# An antibody Fv against a Bacillota serine acetyltransferase

The target is a serine acetyltransferase from Bacillota, or possibly one domain of it. Enzymes of this family acetylate serine on the way to cysteine.

Target sequence: MGFNKIFYFLIKHRNNPLLGKLFTSLLKLLGLELPQSVILGKNVIFPHLGGNIVIHPDTIIGDNVNIYHGVTIGRADAHISREISKLKNIIIEDNVNLFAGAKILGKEDNLIVRSGTIVGANSVLLTSTQPNEIWVGIPAKKIGAR

The binder is an antibody Fv, with residues numbered sequentially along each chain instead of by an antibody scheme.

Starting heavy (VH) and light (VL) sequences: VH: QVQLQESGPGLVAPSQSLSITCTVSGFSLTAKAINWVRQPPGKGLEWLGMIVSDDYIKYNSALKSRLSISKDNSKSQVFLKMNSLHTDDTARYYCARRYQTALGYWGQGTTLTVSS VL: DIVLTQSPASLSASVGETVTITCRASGNIYHILAWYQQKQGKSPQLLVYSAANLMDGVPSRFSGSGSGTQYSLKINSLQPEDFGSYYCQHSMNFLLTFGGGTKLEIK

Computed backbone of the complex, before any changes:
Amino acid sequence: MGFNKIFYFLIKHRNNPLLGKLFTSLLKLLGLELPQSVILGKNVIFPHLGGNIVIHPDTIIGDNVNIYHGVTIGRADAHISREISKLKNIIIEDNVNLFAGAKILGKEDNLIVRSGTIVGANSVLLTSTQPNEIWVGIPAKKIGAR
Amino acid sequence: QVQLQESGPGLVAPSQSLSITCTVSGFSLTAKAINWVRQPPGKGLEWLGMIVSDDYIKYNSALKSRLSISKDNSKSQVFLKMNSLHTDDTARYYCARRYQTALGYWGQGTTLTVSS
Amino acid sequence: DIVLTQSPASLSASVGETVTITCRASGNIYHILAWYQQKQGKSPQLLVYSAANLMDGVPSRFSGSGSGTQYSLKINSLQPEDFGSYYCQHSMNFLLTFGGGTKLEIK
């Protein structure tokens, strides 16, 4: 059985009522932290499979999204308790590319990575985007559009 | 406590447009997706669509050409608009919020009758 | 698109009986299946999510099971408050599909 097949099998079955928690734990060992609560659209691809990917439980991921290794989708306010945090959802819309090591860090309300956005490798995105934008840097800034 | 409440015109003539409002409380509308579901008299449930953000909306493909969903986060309201009404659109219309992989919270529904 | 076929469409049973309602999907739905109860004149209420997880407050006489394309809701020892309509529902990729419903009537 190919490693790609095992990896995507675990993703597909992570909501199994008996085995789902085992499958999410196995995914974590394979380098993907993908909570059962995360909504995935169609054709969400991890081009290098795991590799220290962390996805916040309140994340919604649309269709045709690529998530490279080293990506973190999480809280910018991790120093305060979740009960005090104002972050609600992190939304990765359709056709988004999150390149290797990108950090998508929300702190207030929704952080929305709009459709077609590219977040460059090792960039730190702290604010929502508009559709089809290209964001790079630390902190990420818009450098163009597609 | 999570609450959703639908309000609409009740009676509408064929070929006109429907506008139904879902007012929510007990949670932030910006935090959760809202789904629309209808039920014709004596029939089953039909999903119409859902909205996450102003630019992230999914529709039932069979009805997509006639549907528009929008929201006003400051008023905690979600709107369902349907054009070119037929008598077959007579139904009870619900808004609902997701819980886990399902719809855990429902409004009471509002009845729309499409009649000449 | 996934189609859900619910059976039976209607069912008569007596208090104390055990009934099973089935939901067949046109393709694998990976346990992402919910069951709802709807009493006449009321909104649907979520009973079971992810095939077998009971909502808080749902009596343990309800149980969901299944895998792949075939799922069931079992109600042990029917009570008078259990009569009404039951719907299965699948959600995947933000799209929701309901089964046709099962009307459970007192005999």

The site spans helical residues K12 and H13, the loop after them, and strands and loops that mix isoleucines such as I39, I60 and I91 with charged residues such as D63, K88 and R114. Binder residues are labelled heavy or light throughout, and all others belong to the target.

Every structure and outcome here is a computed prediction, with no measured affinity behind it. The starting design, which the modelling cannot place reliably on the target, is the current lead as the trials begin.

## The heavy chain's CDR-H1 and CDR-H2

Trial 1 combines heavy A31G and heavy Y56F, and the design ranks lower. The replacements remove a methyl group from CDR-H1 and a hydroxyl from CDR-H2. Neither design has a dependable pose, so contacts cannot explain the drop, and the starting design stays.

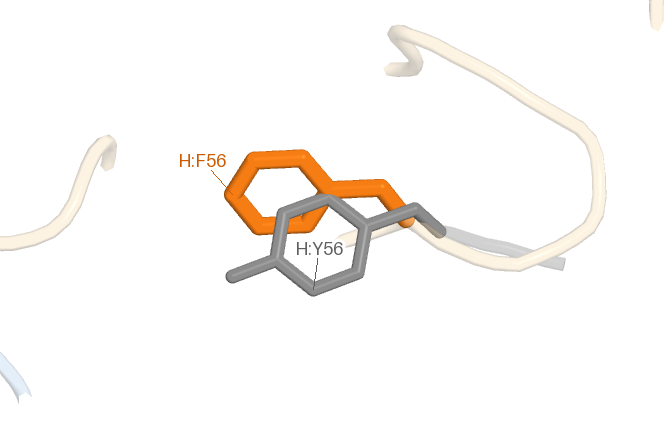
Heavy Y56F, with the old binder laid onto the new pose, shows the old side chain in gray and the new one in orange; target residues, blue elsewhere, are too distant to draw. Here and below, any dashes link polar atoms that lie close in one sampled model; only those that persist from model to model count as bonds in the text.

Trial 2 makes heavy T30S, and predicted binding is improved. The Fv now has a credible pose, in which heavy S30 lies against K88 and hydrogen-bonds to it. Serine keeps threonine's hydroxyl without its methyl group, which may make the lysine easier to approach. This design becomes the current lead.

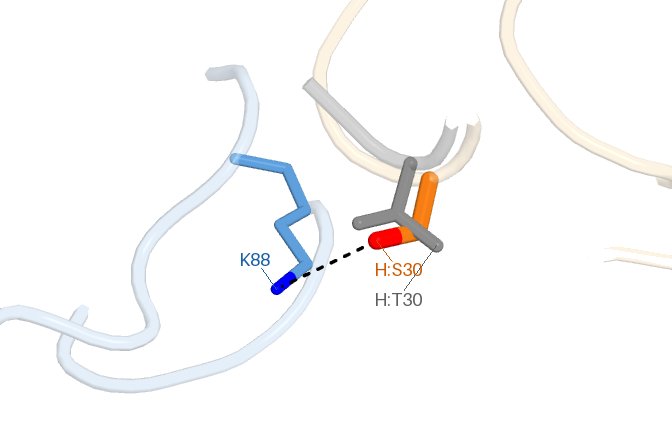
Heavy T30S beside K88, with the old binder laid onto the new pose.

Trial 3 pairs heavy A31D with heavy D55S and ranks far lower. In the current lead, heavy A31 only grazes K88 and N89, while heavy D55 rests against R114, forming a salt bridge and a backbone hydrogen bond. The variant has no reliable pose, and the loss cannot be assigned to either replacement. Both are dropped.

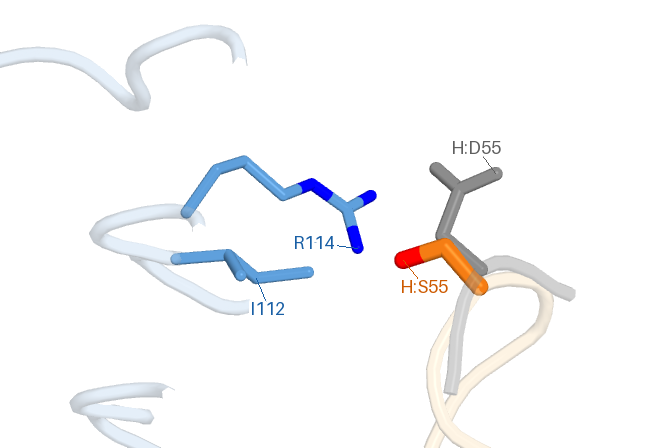
Heavy D55S near I112 and R114, with the variant laid onto the earlier design's pose.

## Light CDR-L3 and the heavy-chain contacts

In trial 4, light N93G greatly improves predicted binding. The asparagine in CDR-L3 hydrogen-bonds to D63 and the backbone of G41, whereas glycine merely brushes L40 and G41.

The gains come elsewhere: heavy S28 hydrogen-bonds to K88, heavy S30 adds a backbone hydrogen bond with N110, and heavy Y56 trades contact with I60 for E93. Heavy S30 loses its packing against K88, and heavy D55 its backbone bond to R114. Removing the side chain plausibly lets the whole Fv settle differently, which seems worth more than the local bonds. The glycine is kept.

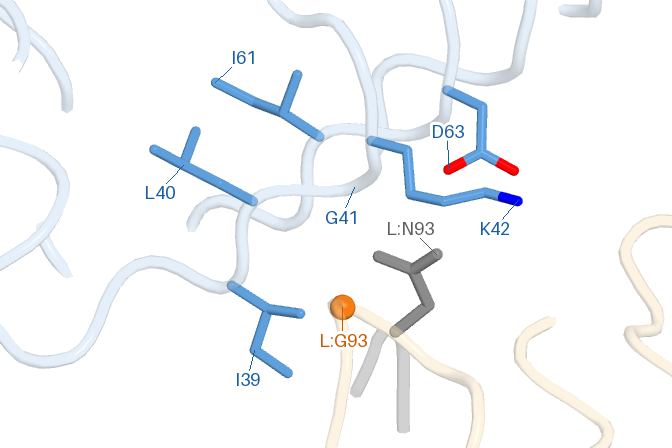
Light N93G among I39, L40, G41, K42, I61 and D63.

Trial 5 brings heavy S30N together with heavy Y56P, and predicted binding is sharply reduced. In the current lead, heavy S30 bonds to K88 and N110, and heavy Y56 lies across I91, E93 and D94 while hydrogen-bonding to D94. The variant cannot be placed with confidence. Proline removes the aromatic ring and constrains the backbone, while asparagine is bulkier than serine, so either could be responsible. Neither is retained.

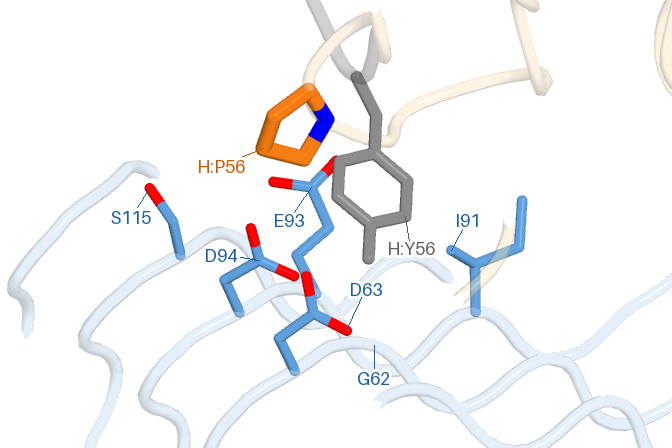
Heavy Y56P near G62, D63, I91, E93, D94 and S115, with the variant laid onto the earlier design's pose.

Trial 6 tests heavy D55S alone, and it ranks higher. Since the light N93G replacement, the aspartate has had only a glancing contact with R114. Serine hydrogen-bonds to both E93 and R114. A neutral hydroxyl can donate and accept hydrogen bonds, so it probably suits these oppositely charged neighbours better than a carboxylate that would repel E93. It joins the current lead, although it was part of the rejected pair in trial 3.

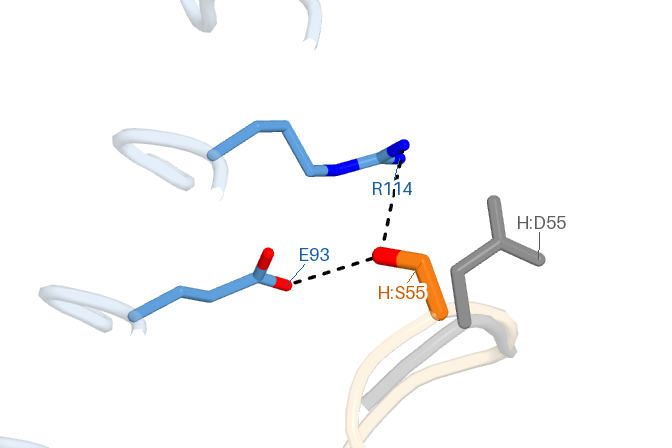
Heavy D55S with E93 and R114.

## Light-chain loops and heavy CDR-H2

With light H31Y, trial 7 ranks much lower. The CDR-L1 histidine sits against N16 and P17. Tyrosine keeps those contacts, extends to H13 and N15, and hydrogen-bonds to H13 and N16. Across the interface, however, heavy S28 and S30 lose their bonds to K88, and heavy Y56 no longer lies against D94. In this design, the larger ring may shift the Fv at the heavy chain's expense. The histidine stays.

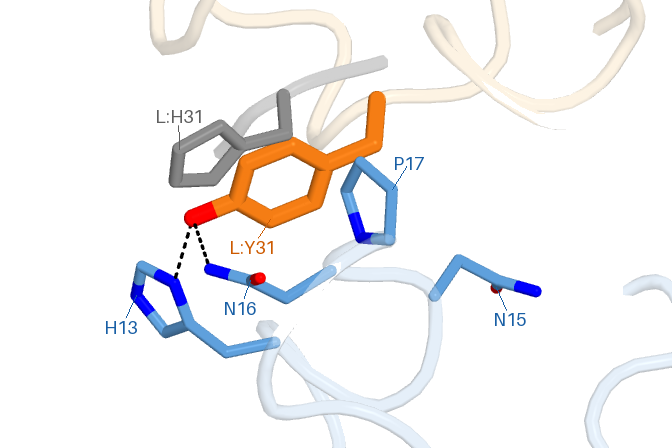
Light H31Y alongside H13, N15, N16 and P17.

Trial 8 combines heavy V52I and light M92E, and predicted binding improves. Heavy V52 touches I91, while the longer isoleucine meets I60 instead. Light position 92 stays against K42, where glutamate offers a complementary charge, though no salt bridge is modelled. Both replacements are carried forward, with their individual contributions unknown.

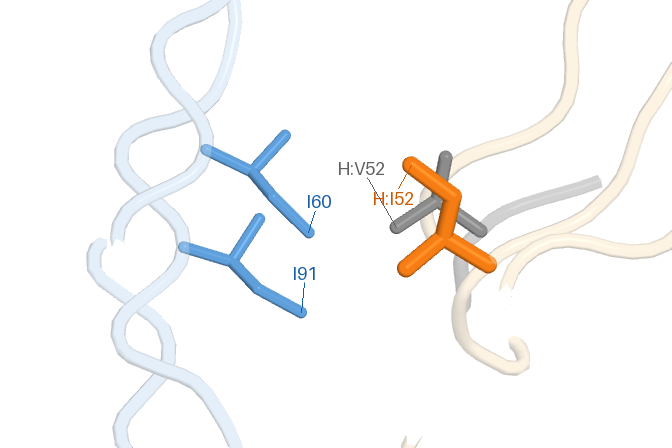
Heavy V52I with I60 and I91.

Light Y30S, in trial 9, strongly reduces predicted binding. Like the tyrosine, serine contacts K12 and H13, and it adds a hydrogen bond to H13, while light N53 comes against P17. But heavy S28 and S30 lose their bonds to K88, and heavy S30 also loses N110. The aromatic ring may help hold the Fv at an angle that lets CDR-H1 reach its partners. The current lead keeps its tyrosine.

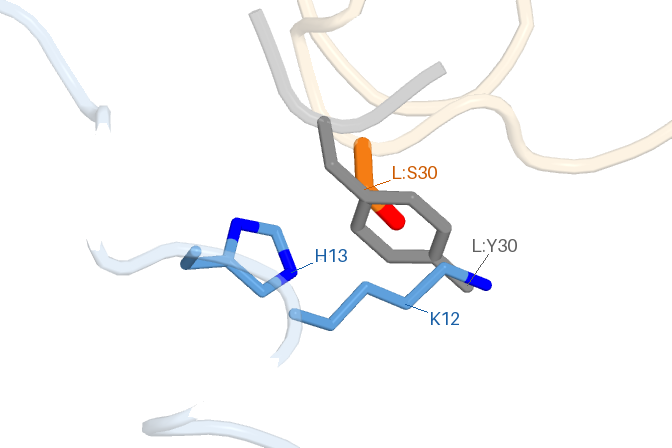
Light Y30S beside K12 and H13.

Trial 10 introduces heavy S53N and ranks far lower. The serine sits at the fringe of I91, E93 and I112, and with asparagine no trustworthy pose emerges. A larger polar group may be hard to accommodate beside the isoleucines, which offer no side-chain partners for its amide. The replacement is discarded.

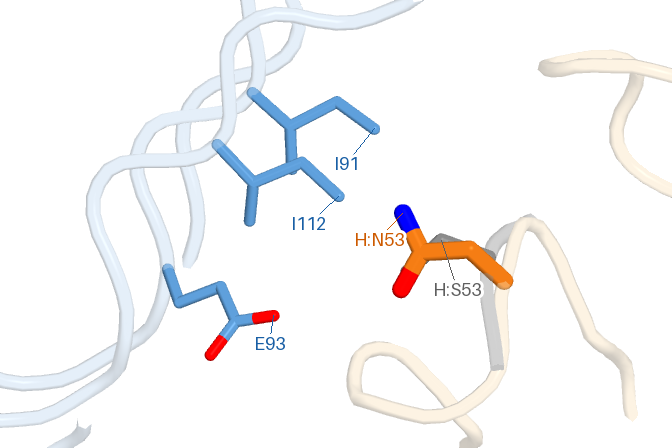
Heavy S53N near I91, E93 and I112, with the variant laid onto the earlier design's pose.

Trial 11 makes heavy I52R and light Y30G, and predicted binding is greatly reduced. In the current lead, heavy I52 contacts I60 and light Y30 rests on K12 and H13. The variant's placement is uncertain. Putting a long, charged side chain by a hydrophobic residue could hurt, as could losing the ring again, and this trial cannot separate the two. Both are set aside.

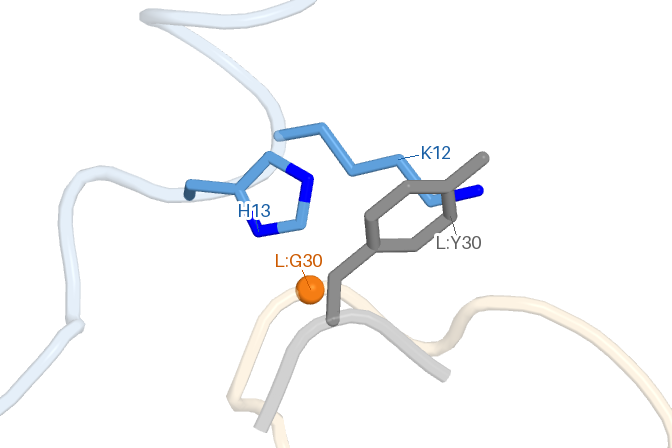
Light Y30G with K12 and H13.

## Heavy CDR-H3 and the surrounding loops

Trial 12, with heavy S53V and heavy T101Y, ranks higher. Valine nestles against I91 and I112, which serine hardly reached, matching a nonpolar side chain to a nonpolar surface. In CDR-H3, threonine only skims N15, whereas tyrosine lies against I39 and hydrogen-bonds to the backbone of L40. Heavy I52 loses its contact with I60. Both new residues look well suited, though neither is tested alone, and the pair enters the current lead.

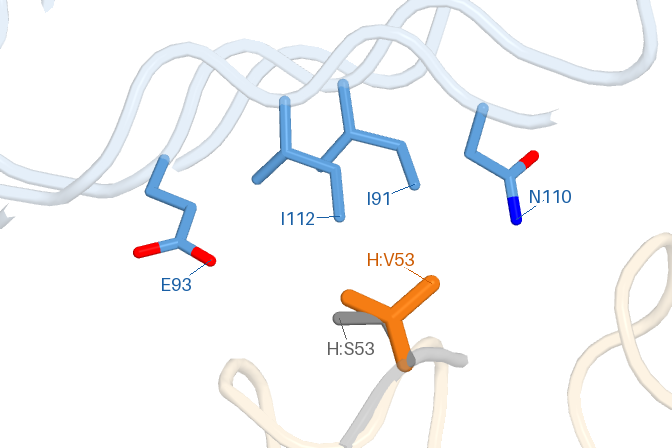
Heavy S53V among I91, E93, N110 and I112.

In trial 13, heavy Q100H and light S50G leave predicted binding essentially unchanged. Heavy Q100 has faint contacts with Q36 and I39, and histidine retains only the one with I39. Light position 50, in CDR-L2, stays at the margin of N15 and P17. Both positions appear peripheral, and the replacements are not adopted.

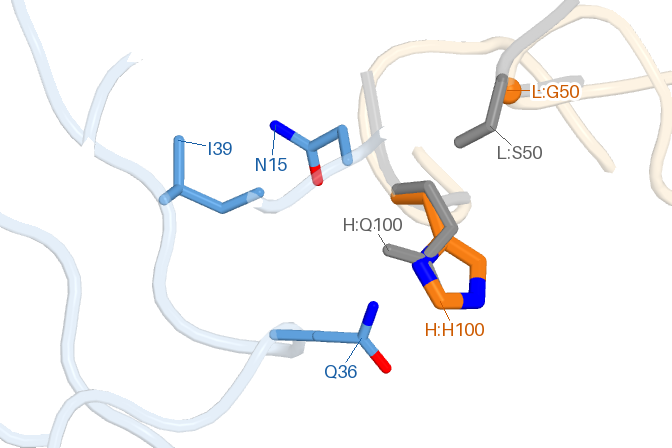
Light S50G and heavy Q100H with N15, Q36 and I39.

Trial 14 tries heavy A31D by itself, and it ranks about the same. Alanine and aspartate each lie against K88 and make a backbone hydrogen bond with N89. The added charge forms no salt bridge with the lysine, which may be why it brings no benefit. Alanine stays.

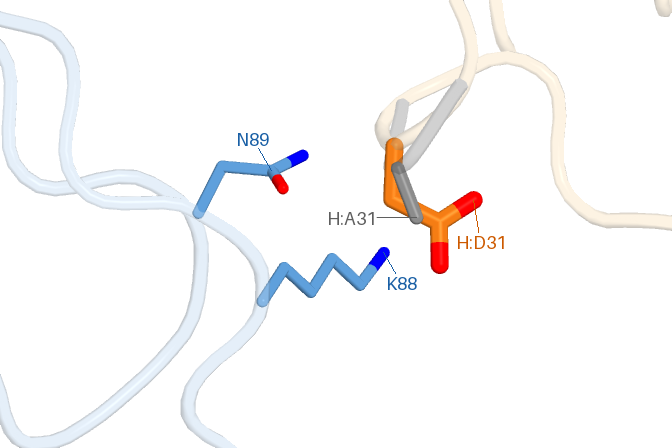
Heavy A31D next to K88 and N89.

Trial 15 returns to light H31Y, and predicted binding is about unchanged. As in trial 7, tyrosine expands the histidine's contacts with N16 and P17 to include H13 and N15, with hydrogen bonds to H13 and N16. This time the heavy chain keeps its contacts. The replacements adopted in between may have steadied the pose, but the extra contacts bring no clear gain, so histidine is retained.

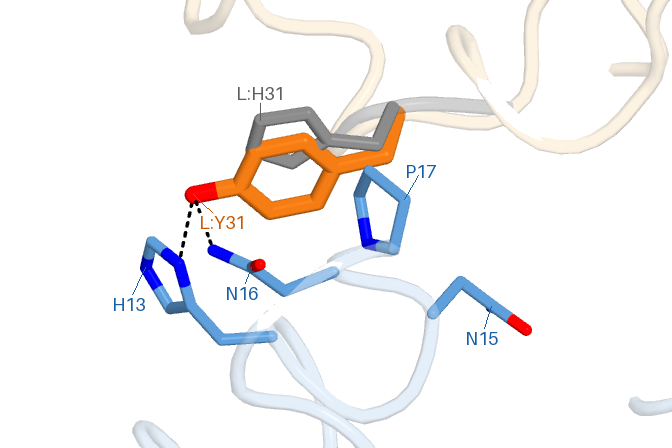
Light H31Y with H13, N15, N16 and P17.

## The whole interface

The best design is the one from trial 12, which ranks far higher than the start and has a confidently predicted interface. It carries heavy T30S, V52I, S53V, D55S and T101Y, plus light M92E and N93G.

Final sequences: VH: QVQLQESGPGLVAPSQSLSITCTVSGFSLSAKAINWVRQPPGKGLEWLGMIIVDSYIKYNSALKSRLSISKDNSKSQVFLKMNSLHTDDTARYYCARRYQYALGYWGQGTTLTVSS VL: DIVLTQSPASLSASVGETVTITCRASGNIYHILAWYQQKQGKSPQLLVYSAANLMDGVPSRFSGSGSGTQYSLKINSLQPEDFGSYYCQHSEGFLLTFGGGTKLEIK

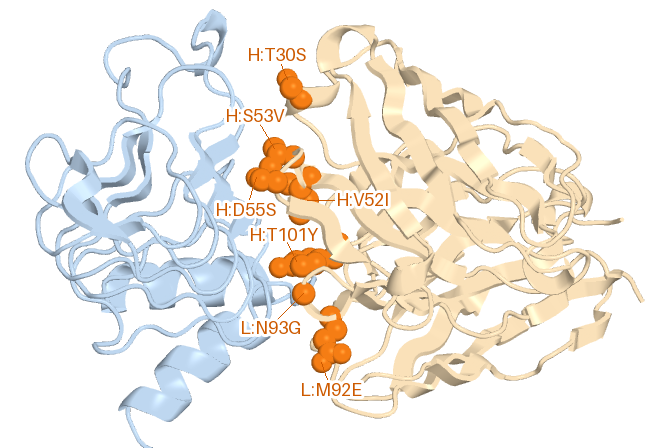
The final complex, with the target in pale blue, the binder in pale orange and side chains that differ from the start as orange spheres.

## What this target wants from a binder

Around the target's charged residues, the predictions favor small hydroxyl side chains: heavy S28 and S30 at K88, and heavy S55 between E93 and R114. Heavy K58, never varied, forms modelled salt bridges with D63 and D94.

The isoleucines appear to suit nonpolar or aromatic partners. Heavy V53 covers I91 and I112, heavy Y56 spans I91 and the adjacent acidic residues, and heavy Y101 and R98 meet I39. Light F94 lies across I39, G41 and I60 through G62, and the predictions strongly favor glycine over asparagine beside it at light 93. Light Y30, H31 and I32 line the stretch from K12 to P17, and light E92 contacts K42.

The predictions argue against shrinking light Y30 or putting asparagine at heavy 53. Heavy N30, R52 and P56 are also suspect, though each was tried only in a pair. Above all, they favor keeping both chains engaged, since new light-chain hydrogen bonds do not make up for losing the heavy chain's hold around K88.